Researcher: The target is the flagellar assembly factor FliW from Thermodesulforhabdus norvegica: MKIETTRFGIIEVADDRVITFPWGIPGFENVKRYVLIDHKDTPFRWLQAVDEPSLAFVVCPPEIIGIQYNIPAEKLEPLEAENQEDAVVMTLISFDREKNIIRFHIRSPLIFSLSNRKAYQWTMDAGEVKKYVNLPEGMEWQDIHVE

The starting design is a 94-residue minibinder: MSEEERRYRRRLEYLRRRFLAIIEAAEMFFEARGESIEPEKREFLRKLEEIERSGGSAKEKIRLVKELMEEFPPALEEVSGSSSGSSDYALRRR

Predicted structure:
């Protein structure tokens, strides 16, 4: 299929590469179809909306910033995922122009099902973060929350 | 080497990885706006390498890297009509 984008012009993507967010992403609930676009030879990618040429998010694997998620089984149910190995977690990244900082949205990762091509944003309460997010050995939470 | 020094070295390694990730993410955001930060990226990578080569302790290097990170990313020119706290995680057209 052909996808119009403001960043890349018209790109051609295989139909089976489309990822559906059945509930959208918070703040963009009416935009439900996305594709992942590689960024050079880096592990960073664009999550480009299919139906909104100007809408894309920057995502990366959580290990790039040294964290790991333990996804509880109930959080896989919305994806109808076959098993834990079918699930992939990506961290959202934004640029806060007012504070002039790059933010890694650790409390609200995206969870993807590989086999079902579905995803959603899992927003954790502040108390849940330490339960479901593992830091690298020898690191403490104050070392991670640098803004 | 002591356990305390080993812990500081692990913290330094993590901080370096995080800063490199921040630099790459910033390049993506600026390139999406049609702007290059290659000179700034090169300068900050050089400064980071200089800190790594210095003779200071891992604890001192952590302080220096944190100070360098506070200077980054370079100040941005405001983008008319596109900034919003409610949309911090999404890129918008200029």
């Amino acid at each position: 299929m052909k996808i119009e984008t403001t960043r890349f012009g018209i790109i051609e993507v295989a139909d089976d590469r489309v990822i559906t967010f059945p509930w959208g992403i918070p703040g963009f609930e009416n935009v439900k179809r996305y594709v992942l676009i590689d960024h050079k030879d880096t592990p960073f990618r664009w999550l480009q909306a299919v139906d909104e040429p100007s809408l894309a998010f920057v995502v990366c694997p959580p290990e790039i910033i040294g964290i790991q998620y333990n996804i509880p089984a109930e959080k896989l149910e919305p994806l109808e995922a076959e098993n834990q190995e079918d699930a992939v977690v990506m961290t959202l990244i934004s640029f806060d122009r007012e504070k002039n900082i790059i933010r890694f949205h650790i409390r609200s990762p995206l969870i993807f099902s590989l086999s079902n091509r579905k995803a959603y944003q899992w927003t954790m309460d502040a108390g849940e973060v330490k339960k479901y997010v593992n830091l690298p050995e020898g690191m403490e939470w104050q070392d991670i929350h640098v803004e | 080497m002591s356990e305390e020094e080993r812990r500081y070295r692990r913290r330094l390694e993590y901080l370096r990885r995080r800063f490199l990730a921040i630099i790459e993410a910033a390049e993506m955001f600026f390139e999406a706006r049609g702007e290059s930060i290659e000179p700034e990226k090169r300068e900050f990578l050089r400064k980071l390498e200089e800190i790594e080569r210095s003779g200071g302790s891992a604890k001192e290097k952590i302080r220096l890297v944190k100070e360098l990170m506070e200077e980054f990313p370079p100040a941005l020119e405001e983008v008319s009509g596109s900034s919003s706290g409610s949309s911090d995680y999404a890129l918008r057209r200029r």

Where do they meet?

Modeller: The binder's first helix lies across target strands bearing Trp46, Val58, Phe95, Ile102 and Phe104, and reaches the target's Met139 to Ile144. All structures and outcomes here are computed predictions, untested by experiment.

Researcher: The first candidate combines Y14R, F29I and D88E. The binder's Tyr14 touches the target's Met139 and Ile144, Phe29 sits among its Val58, Ile93, Ser94, Phe95 and Ile102, and Asp88 has no steady partner. Does it bind more or less avidly?

Modeller: Far less avidly, by prediction. No reliable pose emerges, so there are no new contacts to read. Removing two aromatic rings from the interface may be responsible, but the mutations cannot be separated. The starting design stays.

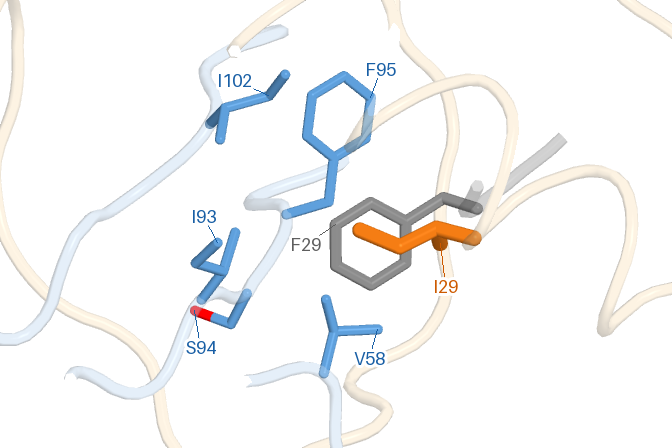
F29I by the target's Val58, Phe95 and Ile102, with the old side chain gray, the new one orange and target residues blue. In every panel, a dashed line is a polar contact in that particular model; the text counts only contacts that most of the models share.

Researcher: The binder's Leu76 has no regular contact with the target. What is your verdict on L76M?

Modeller: Neutral; predicted binding is about flat. Met76 only grazes the target's Ile101 and Ile102. The pose shifts, with gains and losses that may cancel, and Leu76 stays.

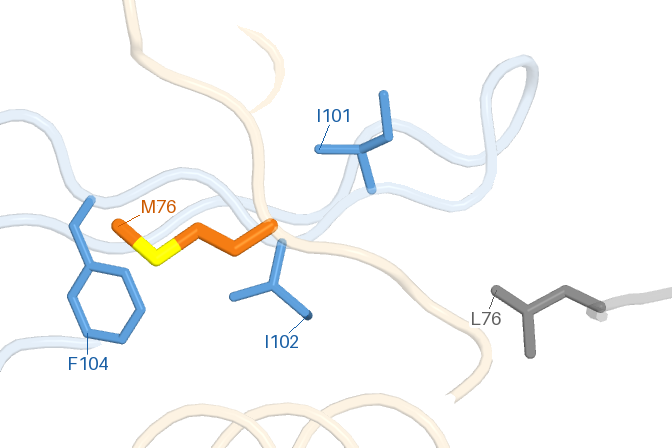
L76M near the target's Ile101 and Ile102, with the old binder laid onto the new pose.

Researcher: The binder's Arg18 just brushes the target's Phe104, Ile144 and Val146. Does R18Y make it stick better?

Modeller: Yes, predicted binding improves greatly. Tyr18 settles against the target's Ile65, Phe104 and Ile144 and hydrogen-bonds to the backbone of its His145. A ring probably suits this greasy patch better than a flexible, charged chain, while its hydroxyl can serve the polar edge. This becomes the best design so far.

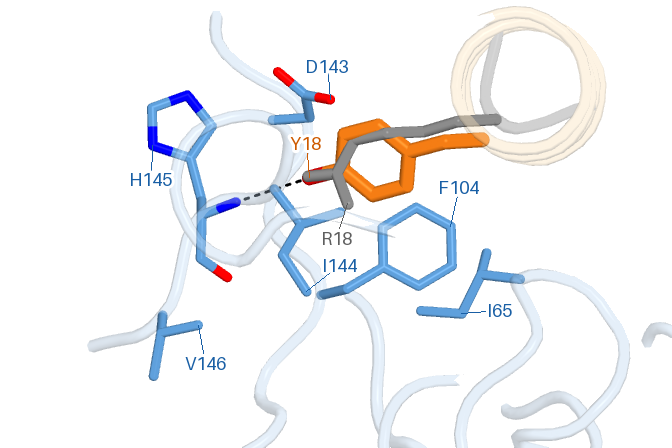
R18Y among the target's Ile65, Phe104, Ile144 and His145.

Researcher: Characterise Y14R, F29A and A90Y together. The binder's Tyr14 now touches the target's Gly66, Pro136 and Met139, Phe29 occupies its hydrophobic site, and Ala90 meets the target's Phe57.

Modeller: Unfavourable: predicted binding suffers. Arg14 retains the target's Pro136 and Met139, but Ala29 keeps only Phe95. Tyr90 reaches Val58, Ser94 and Phe95, hydrogen-bonding to the Phe95 backbone. It may partly replace the missing ring, though the individual effects are unresolved. None is kept.

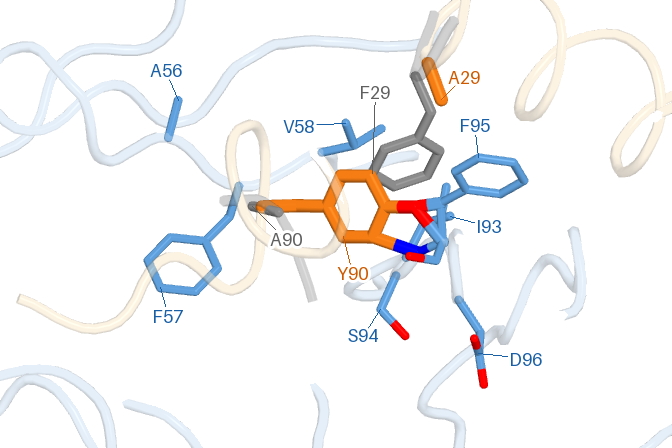
A90Y and F29A around the target's Phe57, Val58, Ser94 and Phe95.

Researcher: F29N alone replaces the ring lying against the target's Val58, Ile93, Ser94, Phe95 and Ile102. More or less avid than the best design so far?

Modeller: Much less avid, the prediction says. Asn29 holds only the target's Phe95. A short polar amide probably leaves this hydrophobic site underfilled.

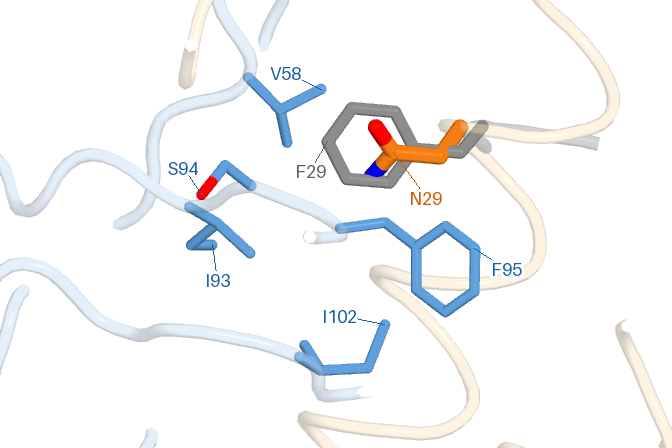
F29N by the target's Val58, Ile93, Phe95 and Ile102.

Researcher: What verdict for R11Y, I22W and D88Q? The binder's Arg11 touches the target's Glu140 and salt-bridges its Asp143, Ile22 rests on its Ile102 and Phe104, and Asp88 has a backbone hydrogen bond with its Phe95.

Modeller: Strongly unfavourable; predicted binding goes far down. Tyr11 meets the target's Met139 and Asp143 without a salt bridge, Trp22 keeps the old partners, and Gln88 touches the target's Ser54. The pose shifts, and the binder's Tyr18 loses Ile144 and its hydrogen bond. Lost charge pairing or tryptophan's bulk could each contribute.

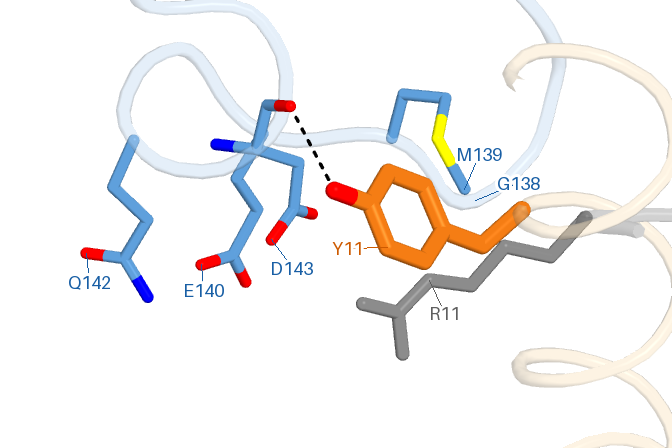
R11Y beside the target's Met139, Glu140 and Asp143.

Researcher: Next are R33Q, P74S and D88I. The binder's Arg33 lies against the target's like-charged Arg97, Pro74 skims its Asn100, and Asp88 has that backbone bond to Phe95. Do they make it stick better?

Modeller: Yes, they improve predicted binding. Gln33 only brushes the target's Arg97, Ser74 has no steady partner, and Ile88 touches the target's Arg7. The pose shifts, bringing the binder's Ala25 onto the target's Ile102 and its Lys66 onto Asp143. Relieved repulsion or the new seating might help, but no single mutation can be credited. All three enter the best design so far.

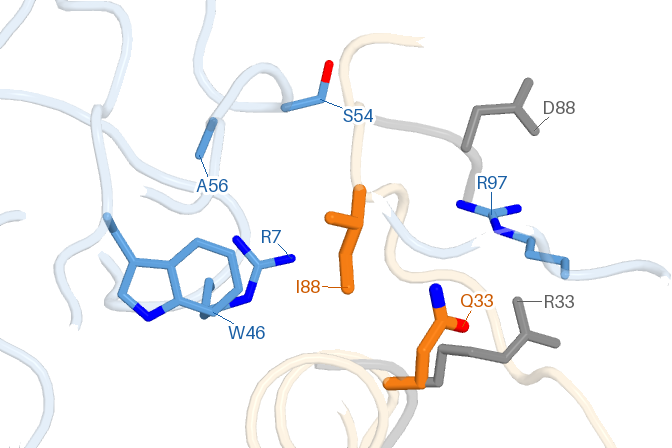
D88I and R33Q near the target's Arg7 and Arg97, with the old binder laid onto the new pose.

Researcher: Characterise R17A, E24L and E77D. The binder's Arg17 grazes the target's Glu63, Ile64 and Gly66, Glu24 rests on its Thr42 and Phe44, and Glu77 brushes its Asn100.

Modeller: Neutral: modelled binding is essentially unaltered. Ala17 skims the target's Ile64, Leu24 keeps Phe44, and Asp77 hydrogen-bonds to Asn100. These positions seem tolerant, unless the effects offset one another. None is kept.

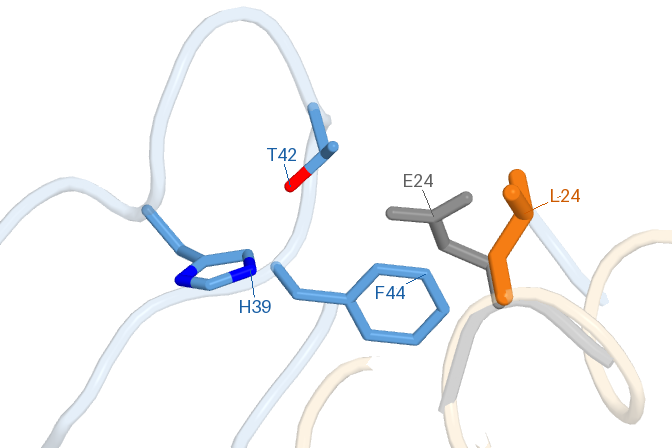
E24L by the target's His39, Thr42 and Phe44.

Researcher: In the binder, Ser86 has no steady partner, Ser87 skims the target's Thr6 and Ser54, and Ile88 touches its Arg7. Is binding more or less avid with S86E, S87D and I88D?

Modeller: About equally avid, as predicted, so nothing is adopted. Glu86 and Asp87 find no lasting partner, and Asp88 just grazes the target's Phe95. The added charges probably stay in water, and Ile88 appears dispensable.

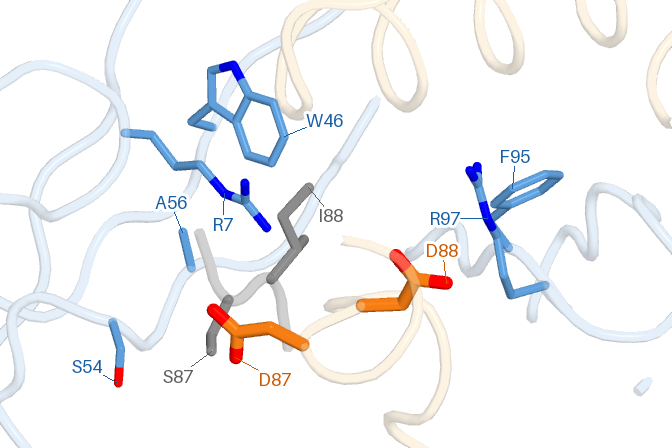
I88D and S87D near the target's Arg7, Ser54 and Phe95.

Researcher: Your verdict on P73E, A90G and L91Q? The binder's Pro73 touches the target's Asn100 and hydrogen-bonds to it through the backbone, Ala90 meets its Ser94, and Leu91 its Phe57.

Modeller: Unfavourable; computed binding goes down. Glu73 touches the target's Ile101 instead, while Gly90 and Gln91 make only glancing contacts, both including its Phe28. Less hydrophobic contact and a looser backbone are plausible causes, though the blame cannot be divided.

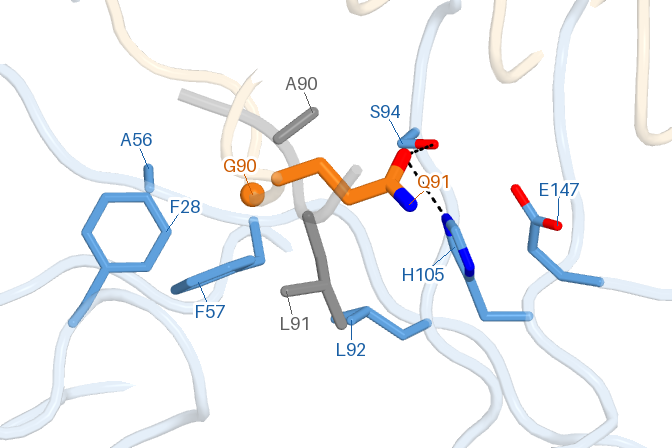
L91Q and A90G near the target's Phe28, Phe57 and Ser94.

Researcher: The binder's Gln33 lightly touches the target's Arg97. Does reverting it, Q33R, make the binder stick better?

Modeller: No, predicted binding stays roughly where it was. Arg33 again sits near the like charge of Arg97, so relieving that repulsion seems insufficient to explain the earlier gain. Gln33 stays.

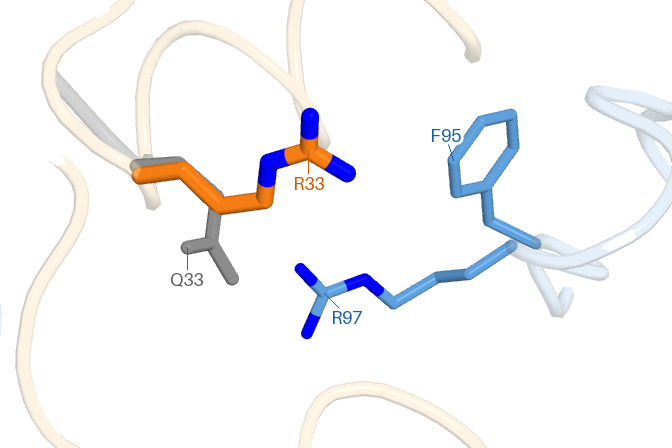
Q33R beside the target's Phe95 and Arg97.

Researcher: The binder's Arg10 lies against the target's Glu137 in a salt bridge. Characterise R10Y.

Modeller: Neutral: expected binding hardly changes. Tyr10 still touches Glu137, and in a shifted pose the binder's Arg11 gains a salt bridge to the target's Glu140, which may compensate. Arg10 stays.

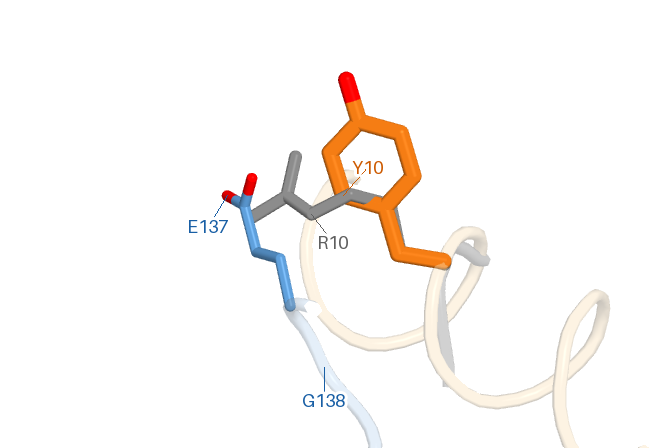
R10Y beside the target's Glu137 and Gly138.

Researcher: F29W puts a larger ring where the binder's Phe29 meets the target's Val58, Ile93, Ser94, Phe95 and Ile102. More or less avid?

Modeller: Less avid, by prediction. Trp29 retains the target's Val58, Ser94 and Phe95 but loses Ile93 and Ile102. The indole probably cannot seat as well, suggesting that shape matters alongside hydrophobicity.

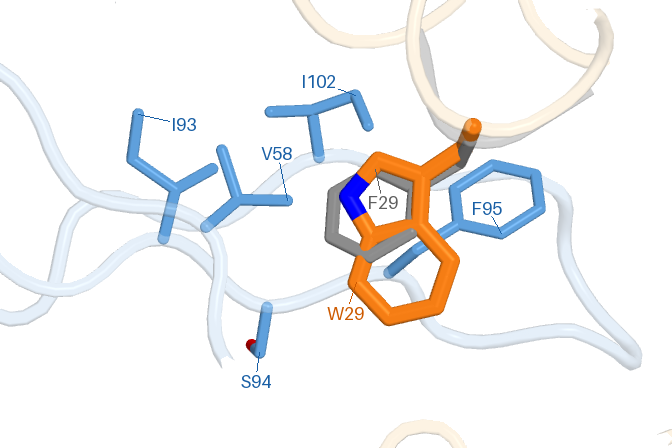
F29W among the target's Val58, Ile93, Phe95 and Ile102.

Researcher: Ser84, in a binder loop, has no consistent target contact. What verdict for S84G?

Modeller: Neutral; modelled binding is about flat. Gly84 merely brushes the target's Arg97, so this position probably contributes little. Ser84 stays.

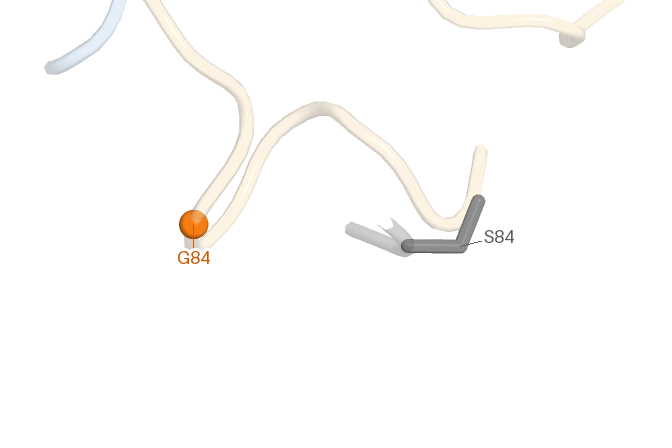
S84G, with the old binder laid onto the new pose and no target residue close enough to draw.

Researcher: The binder's Ala90 rests on the target's Ser94. Does A90P make it stick better?

Modeller: No, predicted binding remains much the same. The pose shifts and Pro90 meets the target's Phe28, Leu55 and Phe57. The contacts don't explain why this brings no gain. Ala90 stays.

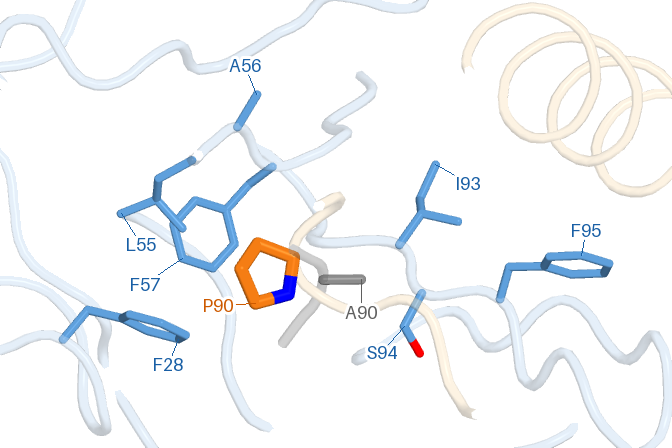
A90P near the target's Phe28, Leu55, Phe57 and Ser94.

Researcher: Characterise F29R, again replacing the ring among the target's Val58, Ile93, Ser94, Phe95 and Ile102.

Modeller: Unfavourable: predicted binding suffers. Arg29 keeps only the target's Phe95 and brings positive charge near its Arg97. Poor filling of the site is the likely cause, as with the other replacements, and repulsion may add to it.

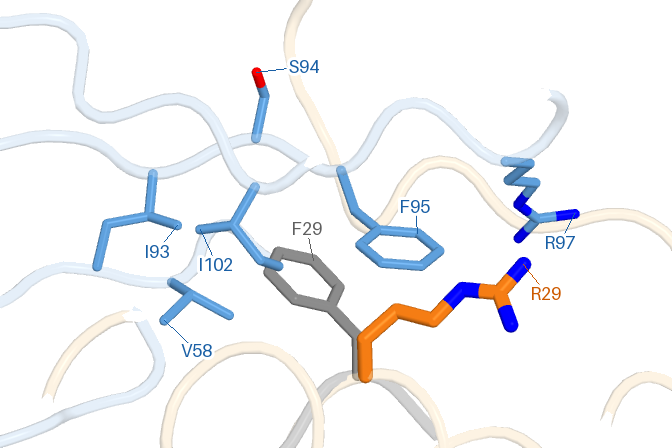
F29R by the target's Val58, Phe95, Arg97 and Ile102.

Researcher: Consider Y18R, F29I and L91F. The binder's Tyr18 touches the target's Ile65, Phe104 and Ile144 and bonds to its His145 backbone, Phe29 fills the site between its Val58 and Ile102, and Leu91 meets its Phe57. More or less avid?

Modeller: Far less avid, according to the prediction. Arg18 only skims the patch and loses the hydrogen bond, Ile29 keeps just the target's Phe95, and Phe91 grazes its Phe28, Ser54 and Leu55. Losing both aromatic anchors fits the single mutations at 18 and 29, though the share of L91F is unknown.

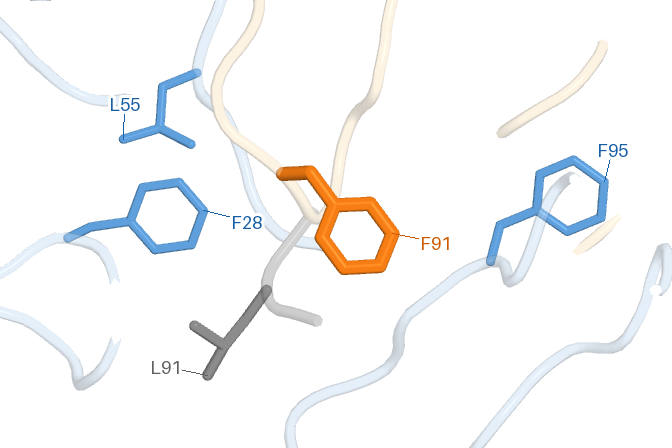
L91F near the target's Phe28, Leu55 and Phe95, with the old binder laid onto the new pose.

Researcher: Which design comes out best overall?

Modeller: The one carrying R18Y, R33Q, P74S and D88I, which has a confidently modelled interface and is predicted to bind far better than the start: MSEEERRYRRRLEYLRRYFLAIIEAAEMFFEAQGESIEPEKREFLRKLEEIERSGGSAKEKIRLVKELMEEFPSALEEVSGSSSGSSIYALRRR

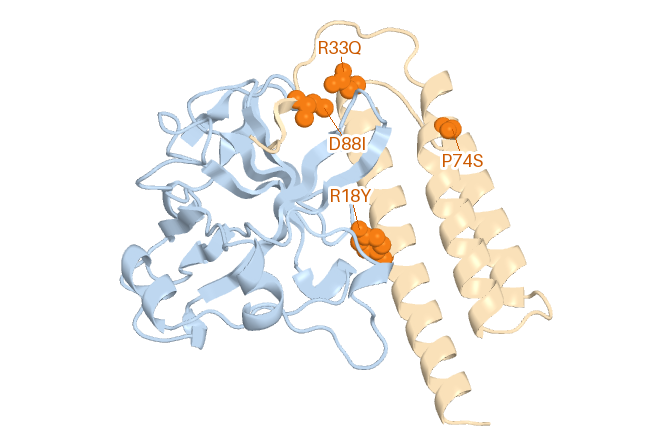
The final complex, with the target pale blue, the binder pale orange and side chains that differ from the start as orange spheres.

Researcher: What does this target want from a binder?

Modeller: The predictions favour two aromatic anchors on the first helix. Tyrosine at 18 covers the target's Ile65, Phe104 and Ile144 and bonds to the His145 backbone. Phenylalanine at 29 fits among its Val58, Ile93, Phe95 and Ile102, where asparagine, arginine and even tryptophan each do worse.

Around them, the favoured design sets the binder's Ile22 against the target's Ile102 and Phe104, and Met28 against its Phe44, Trp46 and Val58. The binder's Arg11 and Lys66 pair with the target's Asp143, and Glu31 with its Lys40, though none of these is tested alone. Binder positions 10, 33, 76 and 84 tolerate the substitutions tried.

The predictions argue against arginine at 18 and against smaller, polar or bulkier side chains at 29. They also urge caution, from combined mutations only, about replacing the binder's Arg11, Tyr14, Ile22, Pro73 or Leu91.